Minibinder design against an Actinomycetes transposase

The target was a transposase from Actinomycetes, possibly a single domain of the full protein. Its site was largely helical, with a nonpolar middle bordered by charged and polar side chains. All structures and outcomes described here were computed, and none was checked by experiment.

Target sequence: MTLTTTRISPDWPCQVKTPGSYDWERSAAKWLRELVPARYASYPALIRHPVLLARHAQIQVQQEIRVARTALQTARADLPGLGLPESVIEHTIKLYAAEVLQLQHIARSVRAVSQALVEHNAGR

Starting binder, 64 residues: LGEYQRAPMAAYERHRADPTPANRREAMRLLVDFVVAVLTSNDPMAERLDEFAVELNEKIRRVQ

In the starting model, the binder's second helix laid Leu31, Val32, Val35, Val36 and Leu39 against a target surface that included Leu72, Ile93, Ala97, Ala98 and Leu101. Its third helix made mostly polar contacts, among them salt bridges to target Asp11, Arg69 and Arg108. Each variant was made from and compared with the working design, meaning the best so far, which was initially this starting binder.

The variant with L39Q and N57L ranked far worse. Binder Gln39 still touched target Leu72 and hydrogen-bonded to Gln73, but lost the leucine's packing against Arg69. Binder Leu57 could not keep the asparagine's hydrogen bond to the backbone of target Leu101, and binder Arg61 lost its bond to target Gln102. Either change could have been responsible.

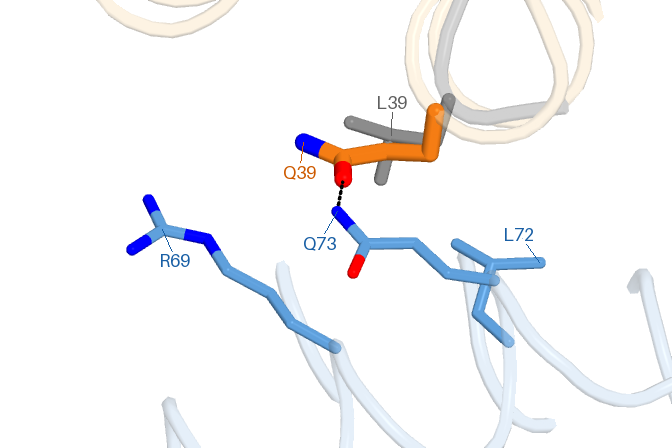
L39Q beside target Arg69, Leu72 and Gln73, with the old side chain gray, the new one orange and target residues blue. Dashes in these pictures mark polar contacts in a single prediction; a bond that most other predictions lack is treated as absent in the text.

E55Y with E58Y was predicted to be severely damaging. Both glutamates had formed salt bridges with target Arg108, and binder Glu58 had also hydrogen-bonded to target His105. Of the tyrosines, Tyr55 found no stable contact and Tyr58 merely rested against the arginine, suggesting that rings were a poor substitute for negative charge here.

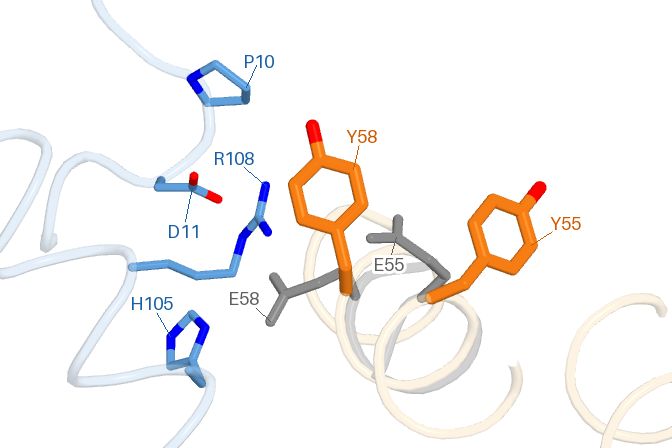
E58Y and E55Y with target Pro10, Asp11, His105 and Arg108.

D50W, N57M and E58L together came out behind in the prediction. The new side chains packed against target Val100, Leu101, Gln104 and His105, but the salt bridges from positions 50 and 58 disappeared, as did hydrogen bonds including that from binder Thr40 to target Arg76. Nonpolar contact apparently did not repay the polar losses.

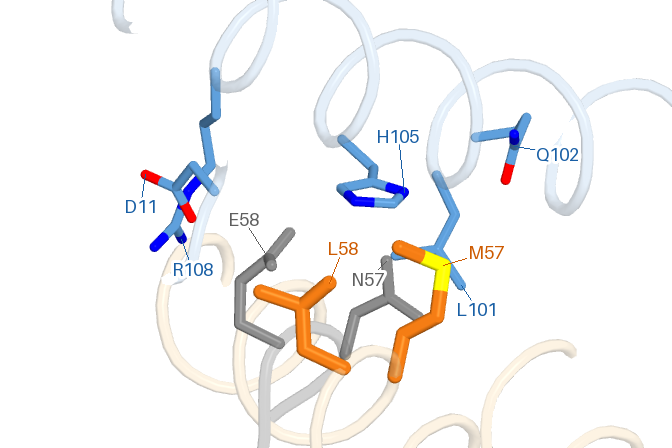
E58L and N57M among target Leu101, His105 and Arg108.

With N57V and E58Y, the modelled interaction got much weaker. Binder Val57 stayed against target Leu101 without the backbone hydrogen bond, while binder Tyr58 gave up target His105 and Arg108 and only grazed Pro10. Binder Thr40 and Arg61 lost hydrogen bonds too.

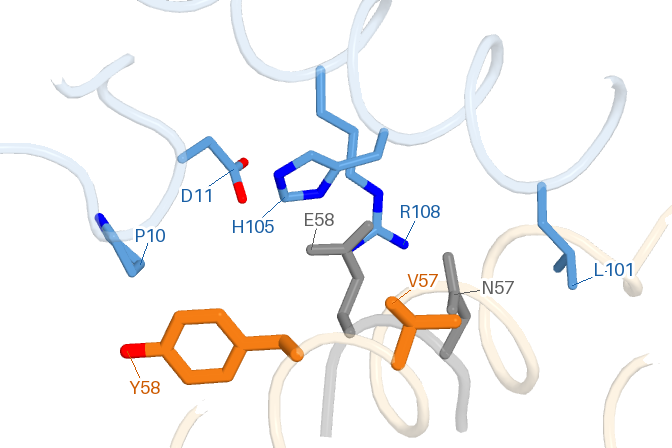
E58Y and N57V with target Pro10, Leu101, His105 and Arg108.

The variant with F52E and V54I ranked better, and both changes entered the working design. Binder Ile54 lay against target Gln104 as valine had, position 52 had no lasting target contact before or after, and binder Arg61 lost its hydrogen bond to target Gln102. These contacts did not explain the gain.

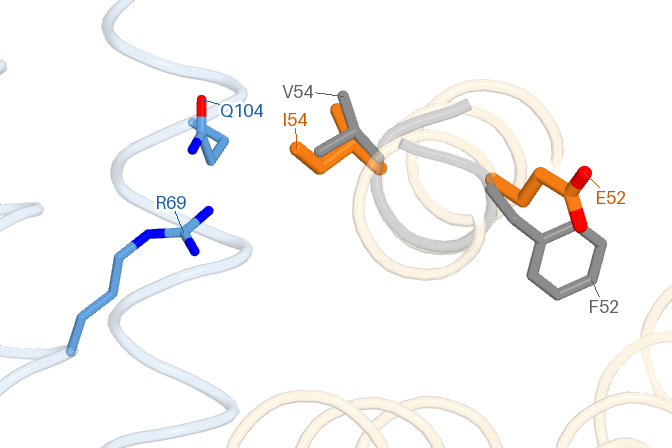
V54I and F52E with target Arg69 and Gln104.

D50Q with E58Q underperformed in silico. Binder Gln50 scarcely reached target Arg69, formerly a salt-bridge partner. Binder Gln58 kept the hydrogen bond to target His105 and the packing against Arg108, but not the ionic pairing. Because glutamine is polar but neutral, lost charge was a plausible cause.

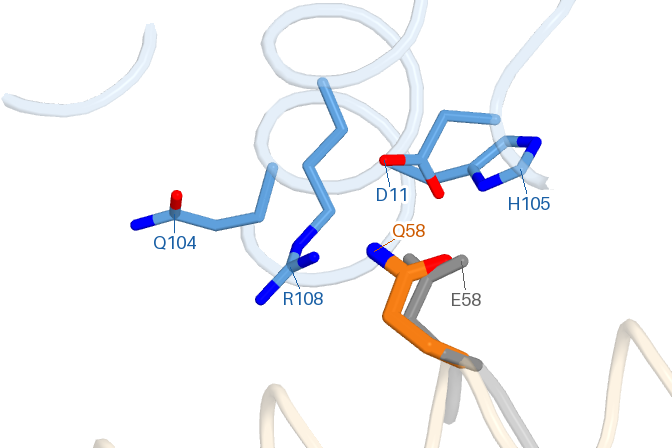
E58Q beside target Asp11, Gln104, His105 and Arg108.

V32Y and R62P came out far behind in the prediction, and the binder could not be placed reliably. Binder Val32 had fitted against target Lys94 and Ala98, and binder Arg62 had paired with target Asp11. Tyrosine may have been too bulky, or proline may have disturbed the end of the third helix.

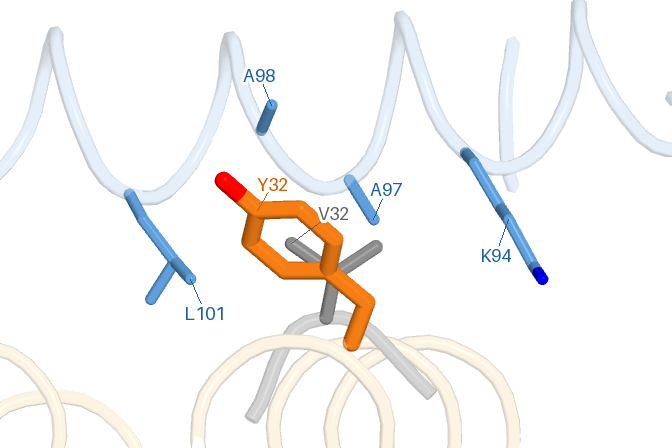
V32Y with target Lys94, Ala97, Ala98 and Leu101.

V32I with D33N was predicted to be advantageous, and both were carried forward. Binder Ile32 covered the same target residues, Lys94 and Ala98, with one more carbon, possibly giving a closer fit. Binder Asn33 lost the aspartate's salt bridge to that lysine, and binder Asn57 lost its hydrogen bond to the target backbone. Neither link seemed essential, though the gain could not be assigned to one change.

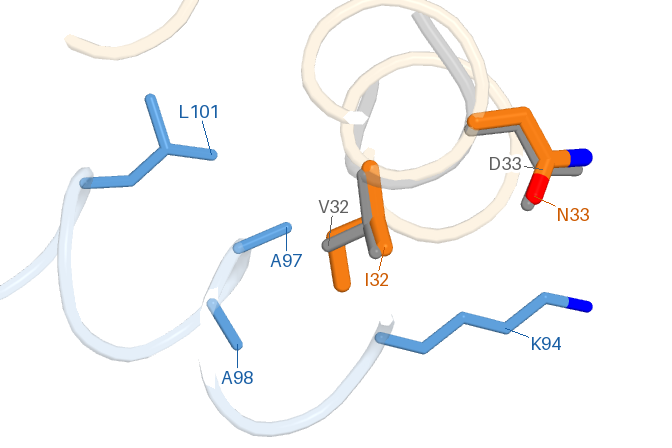
V32I and D33N beside target Lys94, Ala97, Ala98 and Leu101.

Combining L39I, T40I and R61Y made the modelled interaction much weaker. Binder Ile39 and Tyr61 kept their predecessors' neighbours, but the hydrogen bond from the backbone at position 39 to target Gln73 vanished. Binder Ile40 touched target Leu72 and lacked the hydroxyl with which threonine had bonded to Arg76. The missing hydrogen bonds may have contributed.

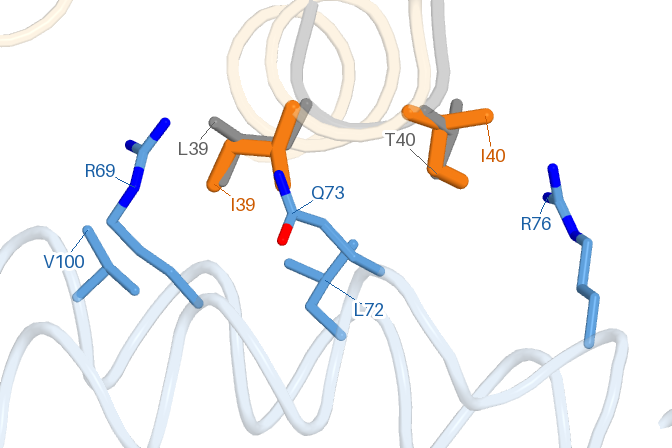
L39I and T40I among target Arg69, Leu72, Gln73 and Arg76.

M45E, A46K and D50Y together outperformed the working design in silico and were adopted. Binder Tyr50 traded the aspartate's salt bridge for packing against target Arg69 and Val100 and a hydrogen bond to Gln104, while binder Glu47 took over the pairing with the arginine. Binder Glu45, in a loop, made no stable contact, and Lys46 only brushed target Gln73. A ring tipped with a hydroxyl plausibly suited this mixed surface, although tyrosine was never tested alone.

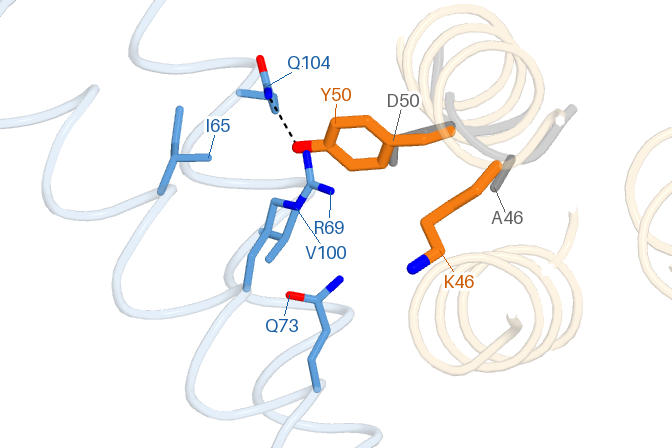
D50Y and A46K with target Arg69, Gln73, Val100 and Gln104.

N57T with R62L ranked far worse and gave no dependable model of the complex. Binder Asn57 had rested on target Leu101, and binder Arg62 had touched target Pro10 and paired with Asp11. Leucine could not supply that salt bridge, and threonine's branching may have been unfavorable in the helix.

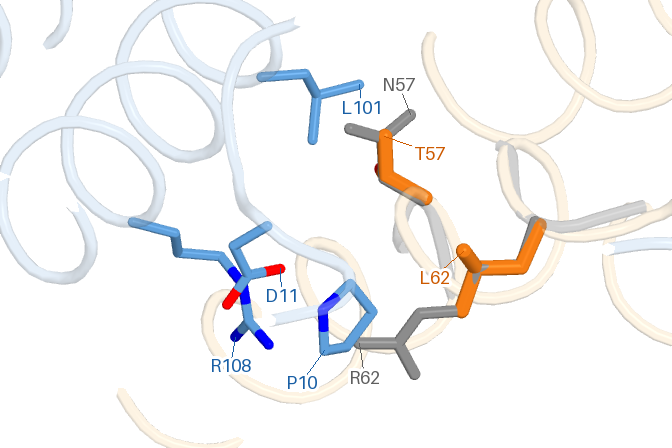
N57T and R62L laid onto the earlier design's pose, with target Pro10, Asp11, Leu101 and Arg108.

L31W, T40W and I54S were predicted to be highly damaging as a set. The replaced residues had contacted target Leu101, Arg76 and Gln104, respectively. Two tryptophans may have crowded the interface while serine offered less packing, but the binder's placement was too uncertain to tell.

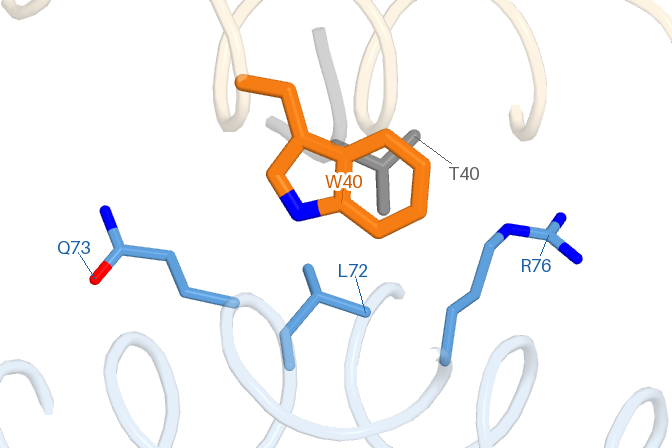
T40W with target Leu72, Gln73 and Arg76.

The variant carrying N57I and R61Y underperformed badly in silico, with no trustworthy bound arrangement. Binder Arg61 had both packed against and hydrogen-bonded to target His105, and binder Asn57 had lain against target Leu101. Disturbing either contact might have mattered.

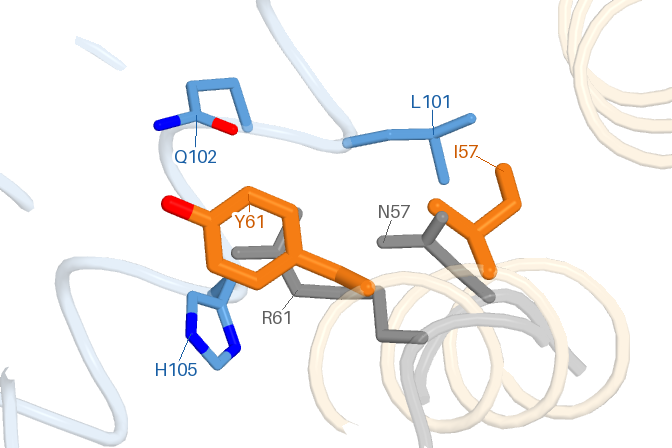
R61Y and N57I laid onto the earlier design's pose, with target Leu101, Gln102 and His105.

L39A and I54L weakened the modelled interaction. Binder Leu54 still met target Gln104, but binder Ala39 retained only target Leu72, losing Arg69 and Gln73. Nearby, binder Val36 and Thr40 lost their contacts with target Lys94 and Arg76, which suggested that this end of the second helix sat less snugly.

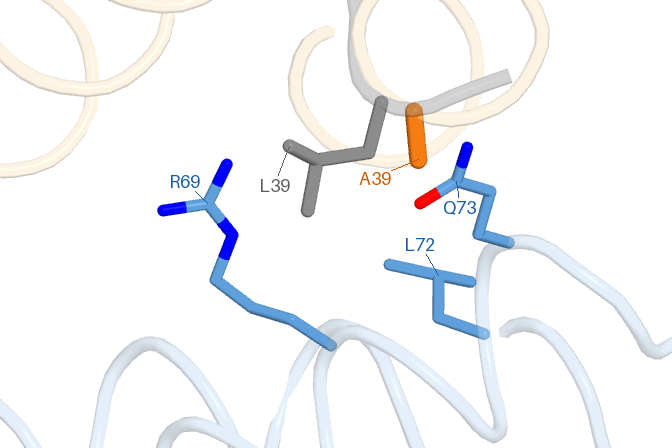
L39A beside target Arg69, Leu72 and Gln73.

Y4L with I54V was predicted to be tolerated, ranking about level, and the working design stayed as it was. Position 4, in the binder's first helix, had no persistent target contact either way, and valine met target Gln104 just as isoleucine had. Position 54 thus appeared to accept either residue.

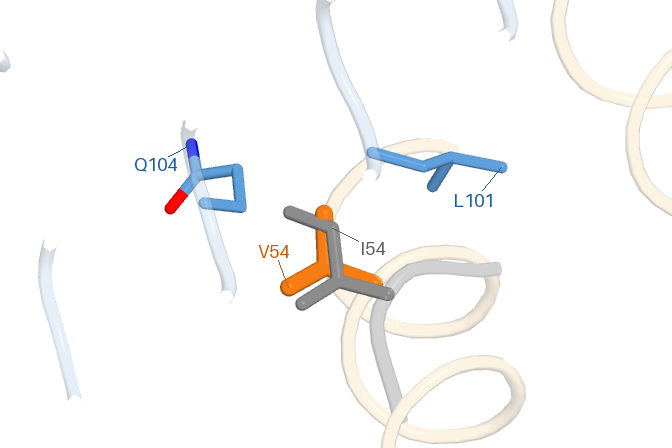
I54V with target Leu101 and Gln104.

The pair V36K and L39I ranked far worse. Binder Lys36 kept contact with target Ile93 and gained a salt bridge to Glu90, but left Lys94 and brought its positive charge close to Arg76, which lost its hydrogen bond with binder Thr40. Binder Ile39 picked up target Val100 while losing Arg69 and the hydrogen bond to Gln73. Repulsion and altered packing may have outweighed the new salt bridge.

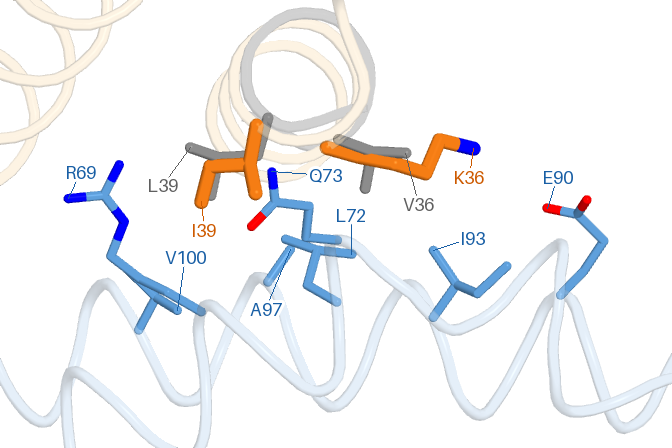
V36K and L39I among target Leu72, Gln73, Arg76, Glu90 and Ile93.

L39W with Y50W came out behind in the prediction. Both tryptophans found packing partners: target Arg69, Leu72 and Gln73 for position 39, and target Val100, Leu101 and Gln104 for position 50. However, the hydrogen bonds to both glutamines were gone, as was the tyrosine's contact with the arginine. Larger rings seemingly did not compensate.

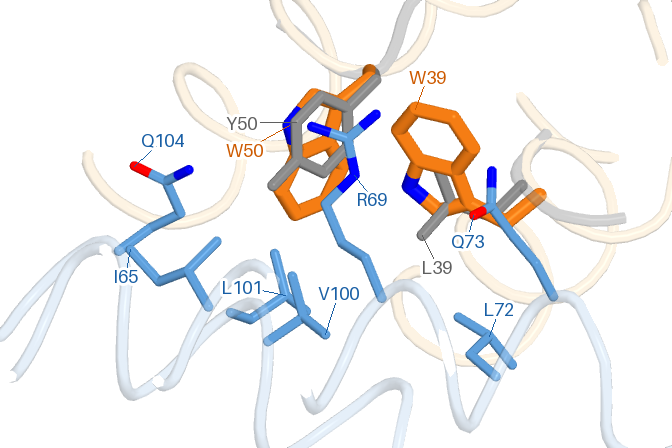
Y50W and L39W with target Arg69, Leu72, Gln73, Val100 and Gln104.

With L31M, E47K and N57D, the design ranked far worse and could not be positioned with confidence. Binder Leu31 and Asn57 had both touched target Leu101, a nonpolar neighbour unlikely to welcome aspartate. Lysine also reversed the charge of binder Glu47, which could have turned attraction to target Arg69 into repulsion.

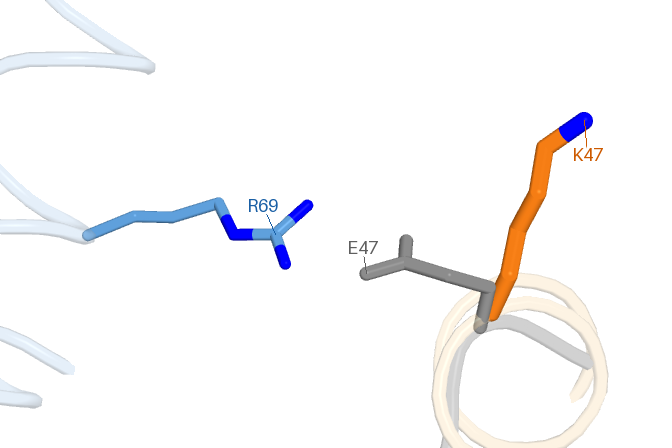
E47K laid onto the earlier design's pose, with target Arg69.

L31E, L39V and E47R underperformed by a wide margin in silico, again leaving the bound arrangement unresolved. The changes put a charge where leucine had met target Leu101, shortened the side chain against target Leu72, and replaced the acidic partner of target Arg69 with another arginine. Any of these could have contributed.

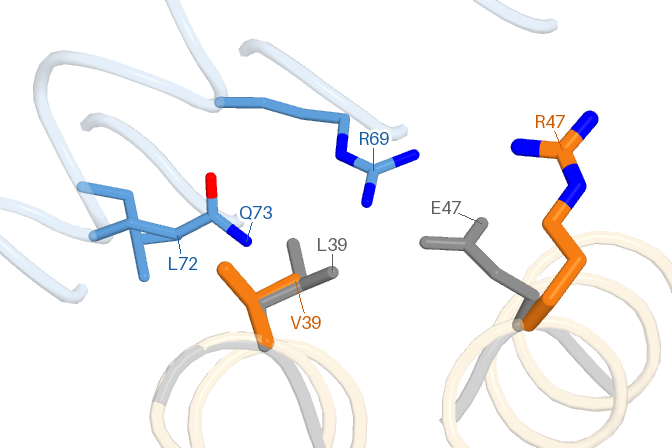
L39V and E47R laid onto the earlier design's pose, with target Arg69, Leu72 and Gln73.

The best design overall carried V32I, D33N, M45E, A46K, D50Y, F52E and V54I. It ranked far better than the starting binder, and its interface was predicted with confidence.

Final sequence: LGEYQRAPMAAYERHRADPTPANRREAMRLLINFVVAVLTSNDPEKERLYEEAIELNEKIRRVQ

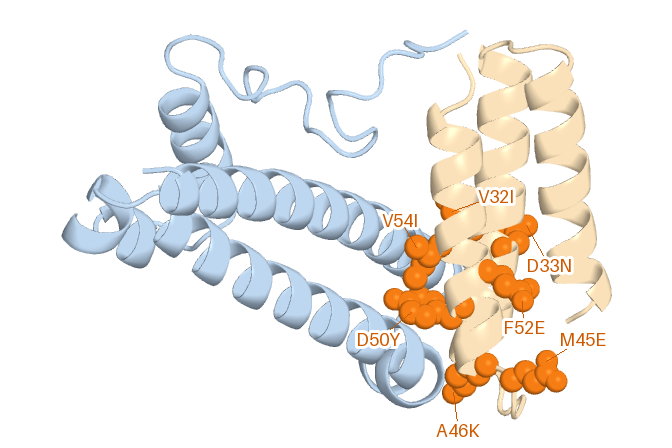
The whole final complex, with the target pale blue, the binder pale orange and side chains that differ from the start as orange spheres.

Because changes always came in groups, the preferences at single positions remained inferences. On the binder's second helix, the predictions favored medium-sized aliphatic side chains: Leu31, Ile32, Val35 and Val36 over the target stretch from Ile93 to Leu101, and leucine in particular at position 39, against target Arg69 and Leu72. Beside it, binder Thr40 supplied a small hydrogen-bonding partner for target Arg76.

On the third helix, the predictions favored acids at positions 47 and 58, facing target Arg69 and Arg108, tyrosine at 50 for both packing and hydrogen bonding, and isoleucine or valine at 54. They also favored keeping binder Asn57, Arg61 and Arg62 against target Leu101, His105 and Asp11, respectively. Every variant that replaced binder Leu39, Asn57 or Glu58 ranked lower. The other things to avoid, by these predictions, were charges or bulky rings on the second helix's nonpolar face, positive residues facing the target's Arg69 or Arg76, and proline in the third helix.